A valine on one helix of the target, competence protein ComEA from Pseudoalteromonas, lay at the heart of the binding site, offering both a hydrophobic side chain to pack against and a backbone open to hydrogen bonding. Facing it was the sheet of an 81-residue minibinder. Every structure and binding verdict here came from computation, not experiment.

Target sequence: MNIKTLLATLALSAALPIMAQPEQASATTQQVADAVVNVNHASAEELTRLPGIGMKKAQAIVRSREEAGDFQDMDALLRVNGIGVNILAKLKGRVSF

Starting binder sequence: DFEIERRLKELAKKYGYFIEVVRIGGSLYIELENDEKGLKVILKRNEDGSFKVFVKDEEGYRPKHFKELEEALNFMEKVLQ

Folding the sequences together gives this model.
Amino acid sequence: MNIKTLLATLALSAALPIMAQPEQASATTQQVADAVVNVNHASAEELTRLPGIGMKKAQAIVRSREEAGDFQDMDALLRVNGIGVNILAKLKGRVSF
Amino acid sequence: DFEIERRLKELAKKYGYFIEVVRIGGSLYIELENDEKGLKVILKRNEDGSFKVFVKDEEGYRPKHFKELEEALNFMEKVLQ
């Protein structure tokens, strides 16, 4: 049981009137963002919202567009270290250029 | 598609690559990757029946287009060695 889970549970049980605010932060964080991410303009942090894209891959995406120019299509993402066909399949419908 | 997959599985086994096969939209992608060599090679069959081969290694990223499967496979075998 981690501190975040314990605090959310305690706050919910201890202060019902106030509580919907703090305890719902986890639910908000757990919501899958359906928004399309522009890979040519998004920050590394925004890129981590994409499936299969952690900070390391997000930083690699940013470096790649800085060094080799904007991505023109999904296939261009294959040039990025750590992005293969499995991740590309997960990105379908989630990215724009 | 079966023959393309079979041919690439044979190459992956012959030269020691991990293989992944996915479909994205109307295109087939087959990826061969060997971490010890730092090499990733991907065959894409486009919807029009032509082929694109993506080579990613320490030197960089190189896409190349082929009209025929045998040309793409000959190229890939040279790279995979």

That valine was the target's Val85, and the binder's Val22, Tyr29, Glu31 and Ile42 gathered around it. To one side, binder Ile24 rested against the target's Leu88, Ala89 and Lys92. To the other, binder Lys44, Phe54, Lys56 and Tyr61 covered a helix bearing the target's Asp75, Leu78 and Arg79. Every swap below was made in the binder, on the best design so far, which at first was the starting design.

The first variant, Glu31Pro, replaced a glutamate on strand 2 that touched the target's Val85 and hydrogen-bonded to its backbone. No effect on affinity was expected, and the swap was set aside. Proline still touched Val85, but the hydrogen bond disappeared, as did the one from binder Lys40 to the backbone of target Ile83. These bonds may have been worth little on balance, since polar groups must give up water to form them.

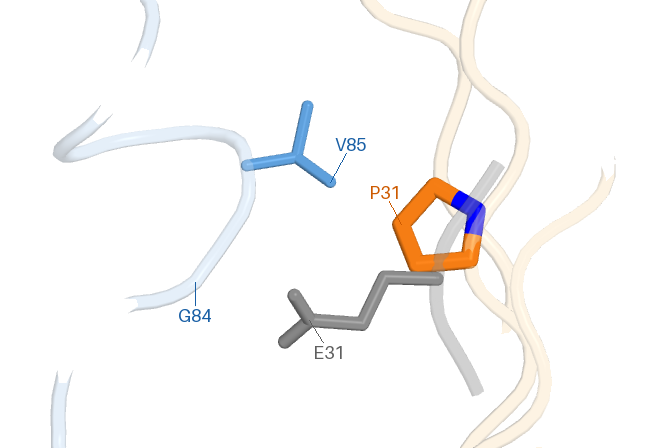
Glu31Pro is shown with the old side chain in gray, the new one in orange, and the target's Gly84 and Val85 in blue. These views use one predicted model apiece and draw its polar contacts as dashes; a bond that most other predictions lack is treated as absent in the text.

Lys40Arg changed the strand 3 lysine that bonded to the backbone of target Ile83. The model suggested that recognition of the target was unaffected, so lysine stayed. Arginine made the same bond, while binder Glu20 came against target Asn86 and binder Glu31 lost its bond to the Val85 backbone. One long, positively charged donor apparently stood in for the other.

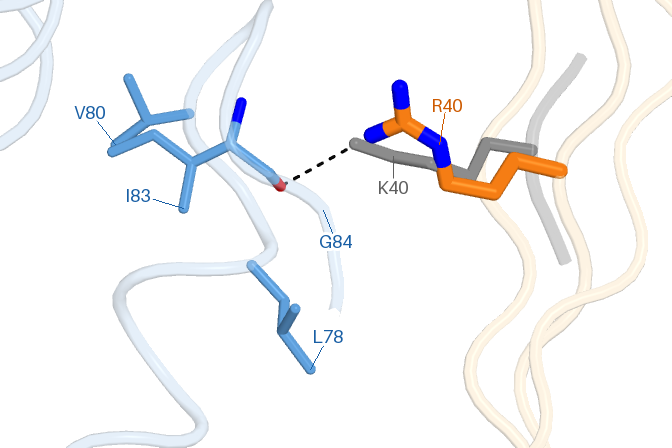
Lys40Arg is shown with the target's Leu78, Val80, Ile83 and Gly84.

Glu20Arg + Lys44Met + Tyr61Pro altered strands 1, 3 and 5 together. Glu20 had hydrogen-bonded to target Asn86, Lys44 had formed a salt bridge with target Asp75, and Tyr61 had lain against target Leu78 and Arg79. On evaluation, this variant was predicted to bind more weakly than the best design so far, and it was dropped.

Arg20 now touched Val85, Met44 touched Asp75 and Leu78 without any charge pairing, and Pro61 reached only Arg79. Binder Glu31 and Lys40 lost their bonds to the target backbone, and binder Lys56 traded its bond to target Asn81 for one to the Ile83 backbone. The missing salt bridge and aromatic ring were plausible causes, as was proline's poor fit in most strands, but no single swap could be blamed.

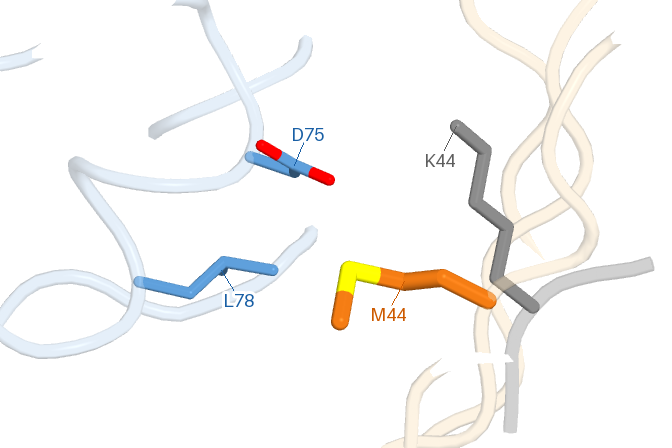
Lys44Met is shown with the target's Asp75 and Leu78.

Lys56Arg, on strand 4, replaced a lysine that leaned on target Arg79 and hydrogen-bonded to Asn81. As a result of the swap, predicted affinity was neither gained nor lost, and it was not kept. Arginine touched both residues and bonded to the backbone of target Leu78 and Val80. Binder Glu20 gained contact with Val85 and Asn86, while binder Lys40 lost its bond to Ile83. The new interactions seemed to do no more than compensate for the old.

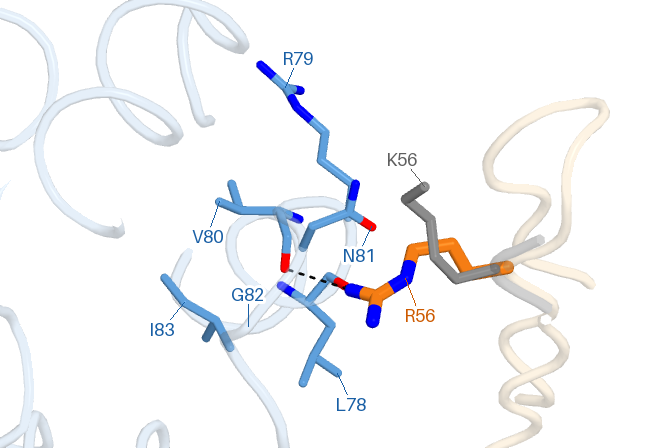
Lys56Arg is shown with the target's Leu78, Arg79, Val80, Asn81, Gly82 and Ile83.

Next came Phe2Met + Glu31Gln + Phe54Tyr. Phe2, on helix 1, had no lasting contact with the target, Glu31 held Val85 as before, and Phe54, on strand 4, lay against target Asp75 and Leu78. The combination was computed to be favorable for binding and became the best design so far.

Met2 also stayed clear of the target, and Gln31 preserved the glutamate's contacts without its charge. Tyr54 gave up Leu78 but stayed against Asp75 and now hydrogen-bonded to it. A hydroxyl is a good partner for a carboxylate, which made this an appealing explanation, although no variant separated the three swaps.

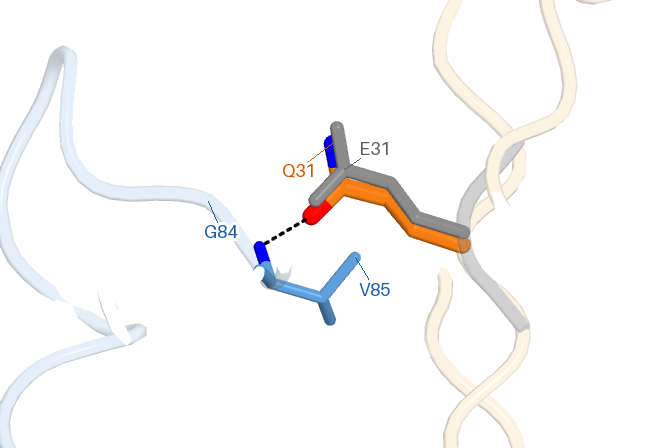
Glu31Gln is shown with the target's Gly84 and Val85.

Tyr29Leu replaced a strand 2 tyrosine that hydrogen-bonded to target Asp75 and lay across Asp75, Val85 and Leu88. The swap rendered the binder less potent in predicted binding, so tyrosine remained. Leucine touched only Val85. Being shorter and lacking a hydroxyl, it probably could not span the distance between the target's acidic residue and its hydrophobic patch.

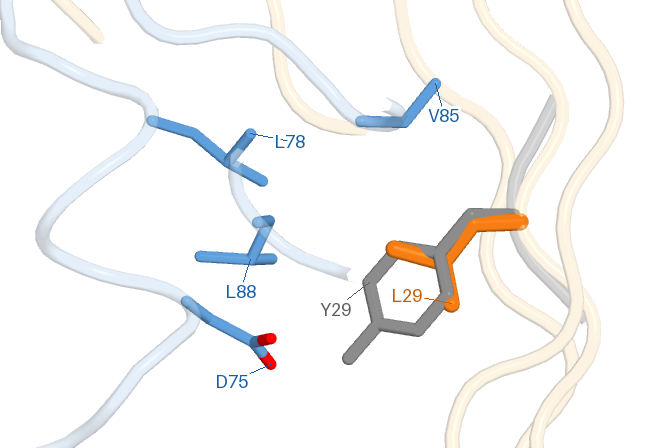
Tyr29Leu is shown with the target's Asp75, Leu78, Val85 and Leu88.

Ile42Tyr changed the strand 3 isoleucine that sat against target Leu78 and Val85. The expected effect on affinity was detrimental, and the swap was discarded. Tyrosine reached the same residues, but binder Lys40 lost its bond to the Ile83 backbone. That bond had vanished without penalty in earlier variants, so the likelier problem was a bulky, partly polar ring in a spot suited to a compact hydrophobic side chain.

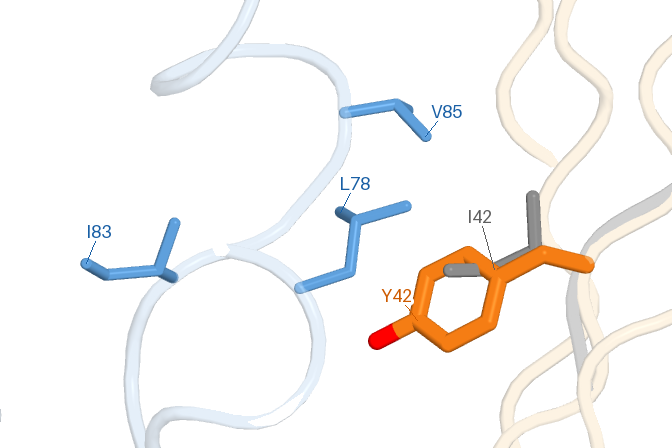
Ile42Tyr is shown with the target's Leu78, Ile83 and Val85.

Glu5Ile replaced a helix 1 glutamate that had no persistent partner on the target. The model suggested no change in recognition, and glutamate was retained. Isoleucine found no partner either, which probably explained why exchanging a charge for a hydrophobic group mattered so little.

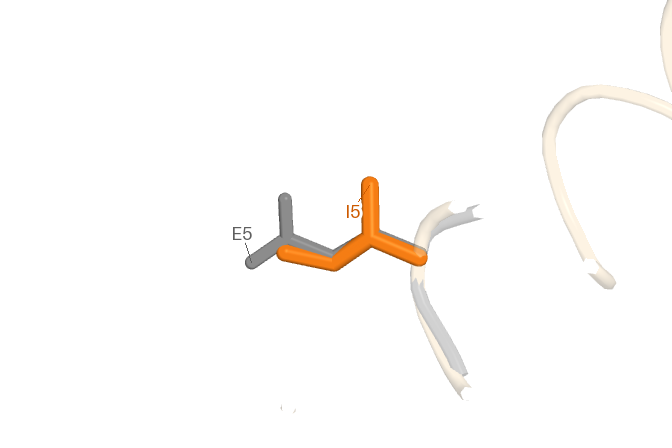
Glu5Ile is shown with no target residue close enough to be drawn.

Tyr61Phe removed the hydroxyl from the strand 5 tyrosine, which in the best design so far lay against target Leu78 and Arg79 and also bonded to the Asp75 backbone. Once evaluated, this variant was predicted to bind more strongly, and it was carried forward. Phenylalanine kept the packing and lost the hydrogen bond. The ring therefore seemed to be the useful part, and the hydroxyl may have cost more to strip of water than its bond repaid.

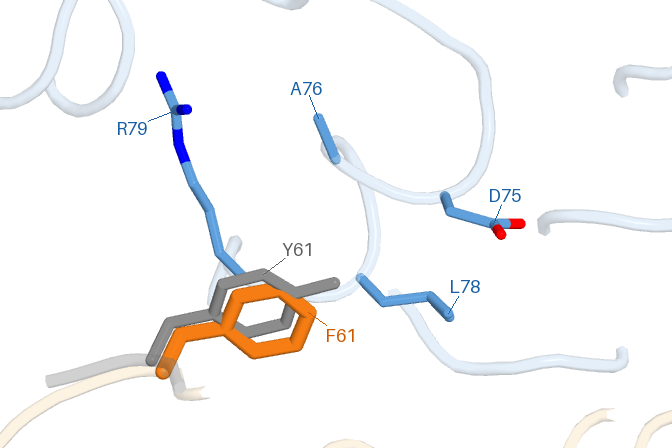
Tyr61Phe is shown with the target's Asp75, Ala76, Leu78 and Arg79.

Gly38Gln added a side chain at a strand 3 position that did not engage the target. Modelled affinity neither rose nor fell as a result, and glycine stayed. The glutamine formed no stable contact, presumably because it lay outside the binding surface.

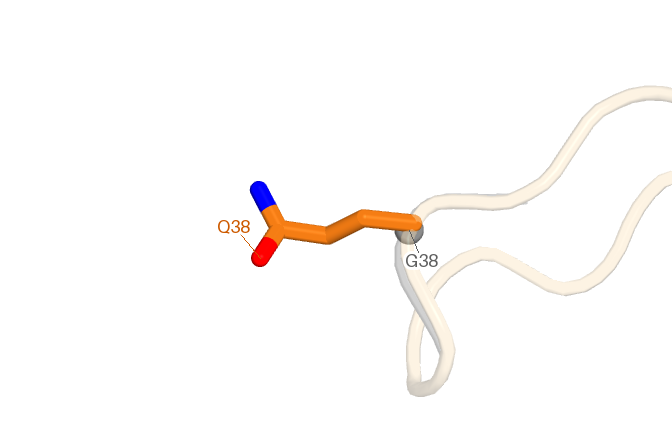
Gly38Gln is shown with no target residue near enough to include.

Glu71Asp shortened an acidic side chain on helix 2 that had no regular contact with the target. The swap was predicted to be neutral for binding and was left behind. Aspartate kept the charge and likewise stayed off the interface, so the target probably met much the same surface.

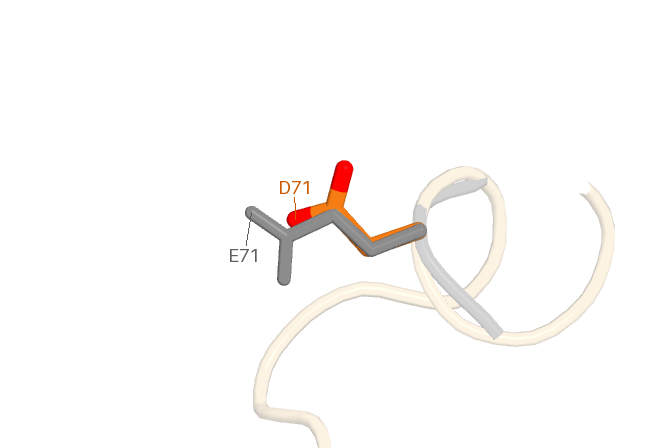
Glu71Asp is shown without target residues, none being nearby.

Glu20Tyr replaced the strand 1 glutamate that hydrogen-bonded to target Asn86. It left the binder neither more nor less potent in computed binding and was not adopted. Tyrosine only grazed Val85 and Asn86, and the hydrogen bond was gone, suggesting that this bond had contributed little.

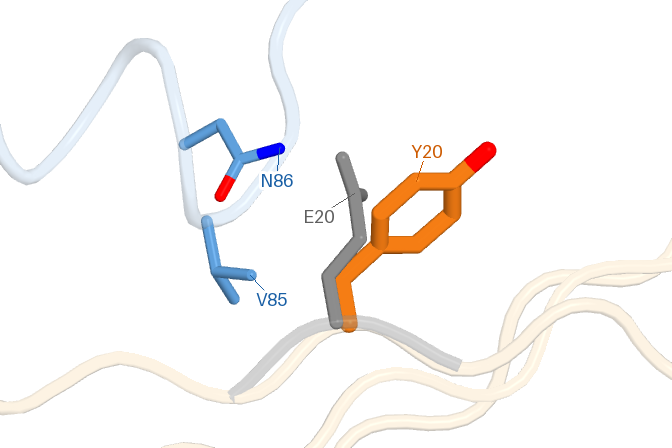
Glu20Tyr is shown with the target's Val85 and Asn86.

Asp1Ser changed the binder's first residue, a loop aspartate with no sustained target contact. The predicted effect on affinity was beneficial, and this variant became the best design so far. Serine made no sustained contact either. The swap removed a negative charge, but the contacts did not explain the gain.

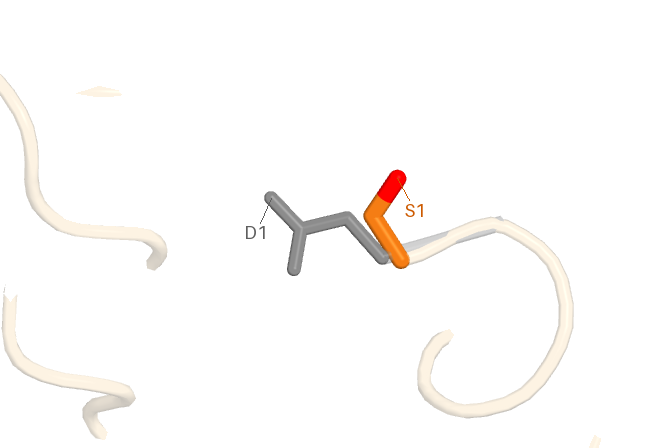
Asp1Ser is shown with no target residue within drawing range.

Lys9Arg exchanged one basic residue for another on helix 1, where the lysine had no steady hold on the target. The model indicated that recognition was unchanged, and lysine was kept. Arginine had no hold either, as might be expected of a conservative swap away from the interface.

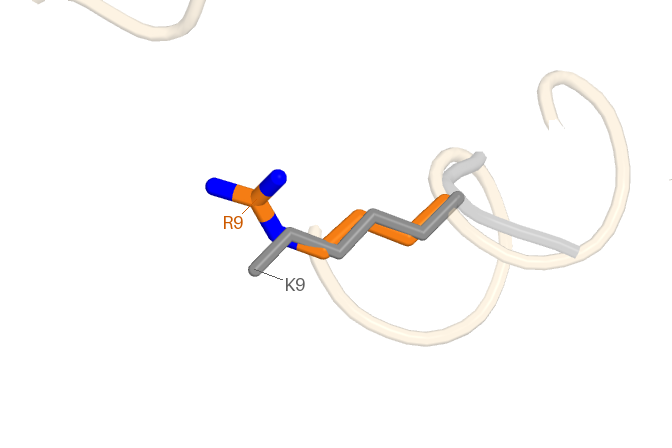
Lys9Arg is shown with no target residue close enough to appear.

Lys67Leu replaced a loop lysine that lay off the interface. On evaluation, the variant was expected to bind about as strongly as the best design so far, and it was passed over. Leucine made no lasting contact, so its hydrophobic surface apparently had nothing on the target to cover.

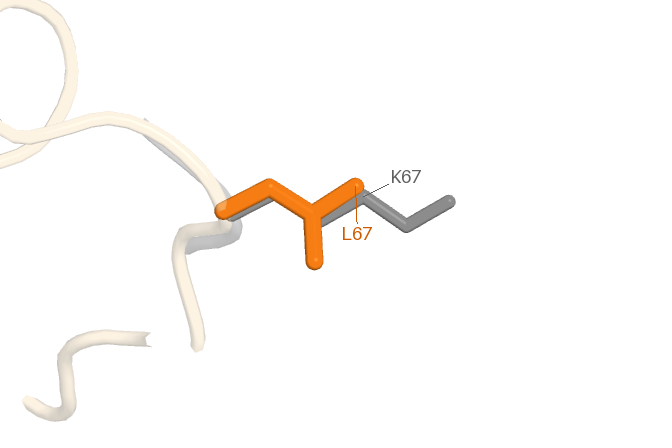
Lys67Leu is shown with no target residue in its vicinity.

Glu59Arg reversed the charge of a loop residue that had no consistent target partner. No predicted affinity was gained or lost as a result, and glutamate remained. Arginine also went without a partner, suggesting that the target was largely indifferent to the charge here.

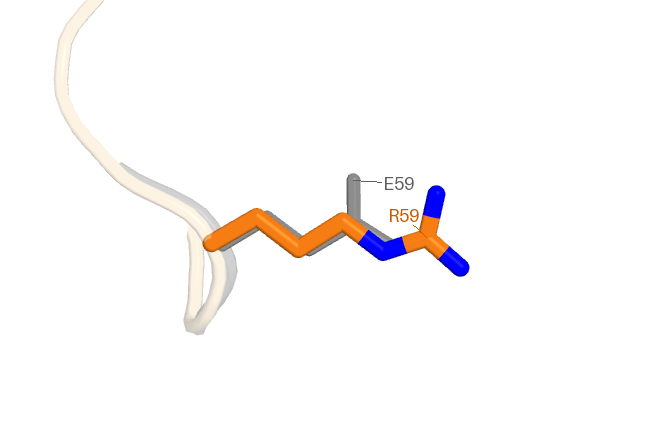
Glu59Arg is shown with the target too distant to be drawn.

Glu3Tyr put an aromatic ring in place of a helix 1 glutamate that did not engage the target. The swap was computed to be neutral for binding and was not taken up. Tyrosine made no stable contact, probably because the binder met the target through its sheet and not this helix.

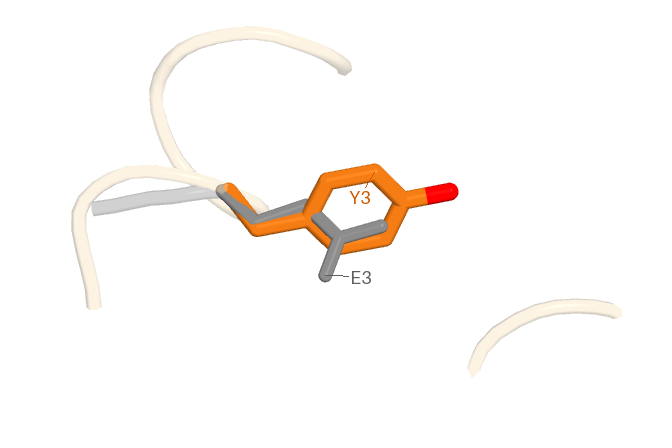
Glu3Tyr is shown with no target residue near enough to be drawn.

The best design overall carried Asp1Ser + Phe2Met + Glu31Gln + Phe54Tyr + Tyr61Phe. It was predicted to bind far better than the starting design, and its interface was modelled with confidence.

Final binder sequence: SMEIERRLKELAKKYGYFIEVVRIGGSLYIQLENDEKGLKVILKRNEDGSFKVYVKDEEGFRPKHFKELEEALNFMEKVLQ

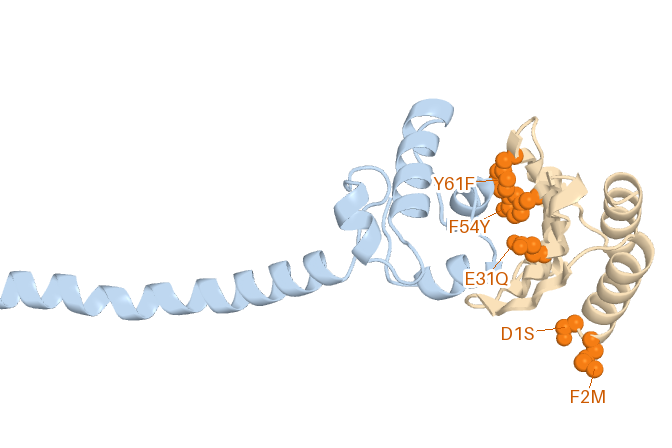
The whole final complex is shown with the target in pale blue, the binder in pale orange, and the side chains that differ from the start as orange spheres.

The predictions favored a sheet that covered the target's Leu78, Val85 and Leu88 with hydrophobic side chains while supplying polar partners to Asp75. On the binder, that meant a tyrosine at 29 to span both kinds of surface, a compact isoleucine at 42, and phenylalanine over tyrosine at 61, against Leu78 and Arg79. Binder Val22 and Ile24 extended the packing but were never varied. Binder Lys44 gave Asp75 a salt bridge, Tyr54 gave it a hydrogen bond, and Gln31 bonded to the Val85 backbone, though the support for these choices came only from combined swaps.

Lysine and arginine served about equally at binder positions 40 and 56, donating hydrogen bonds along the target's stretch from Leu78 to Ile83, and positions 20 and 31 each tolerated losing a hydrogen bond. Swaps made alone away from the interface were neutral, apart from the unexplained gain with Asp1Ser. What the predictions disfavored was shortening Tyr29 to leucine, enlarging Ile42 to tyrosine, and the combination that put arginine at 20 while removing both the salt bridge at 44 and the aromatic ring at 61.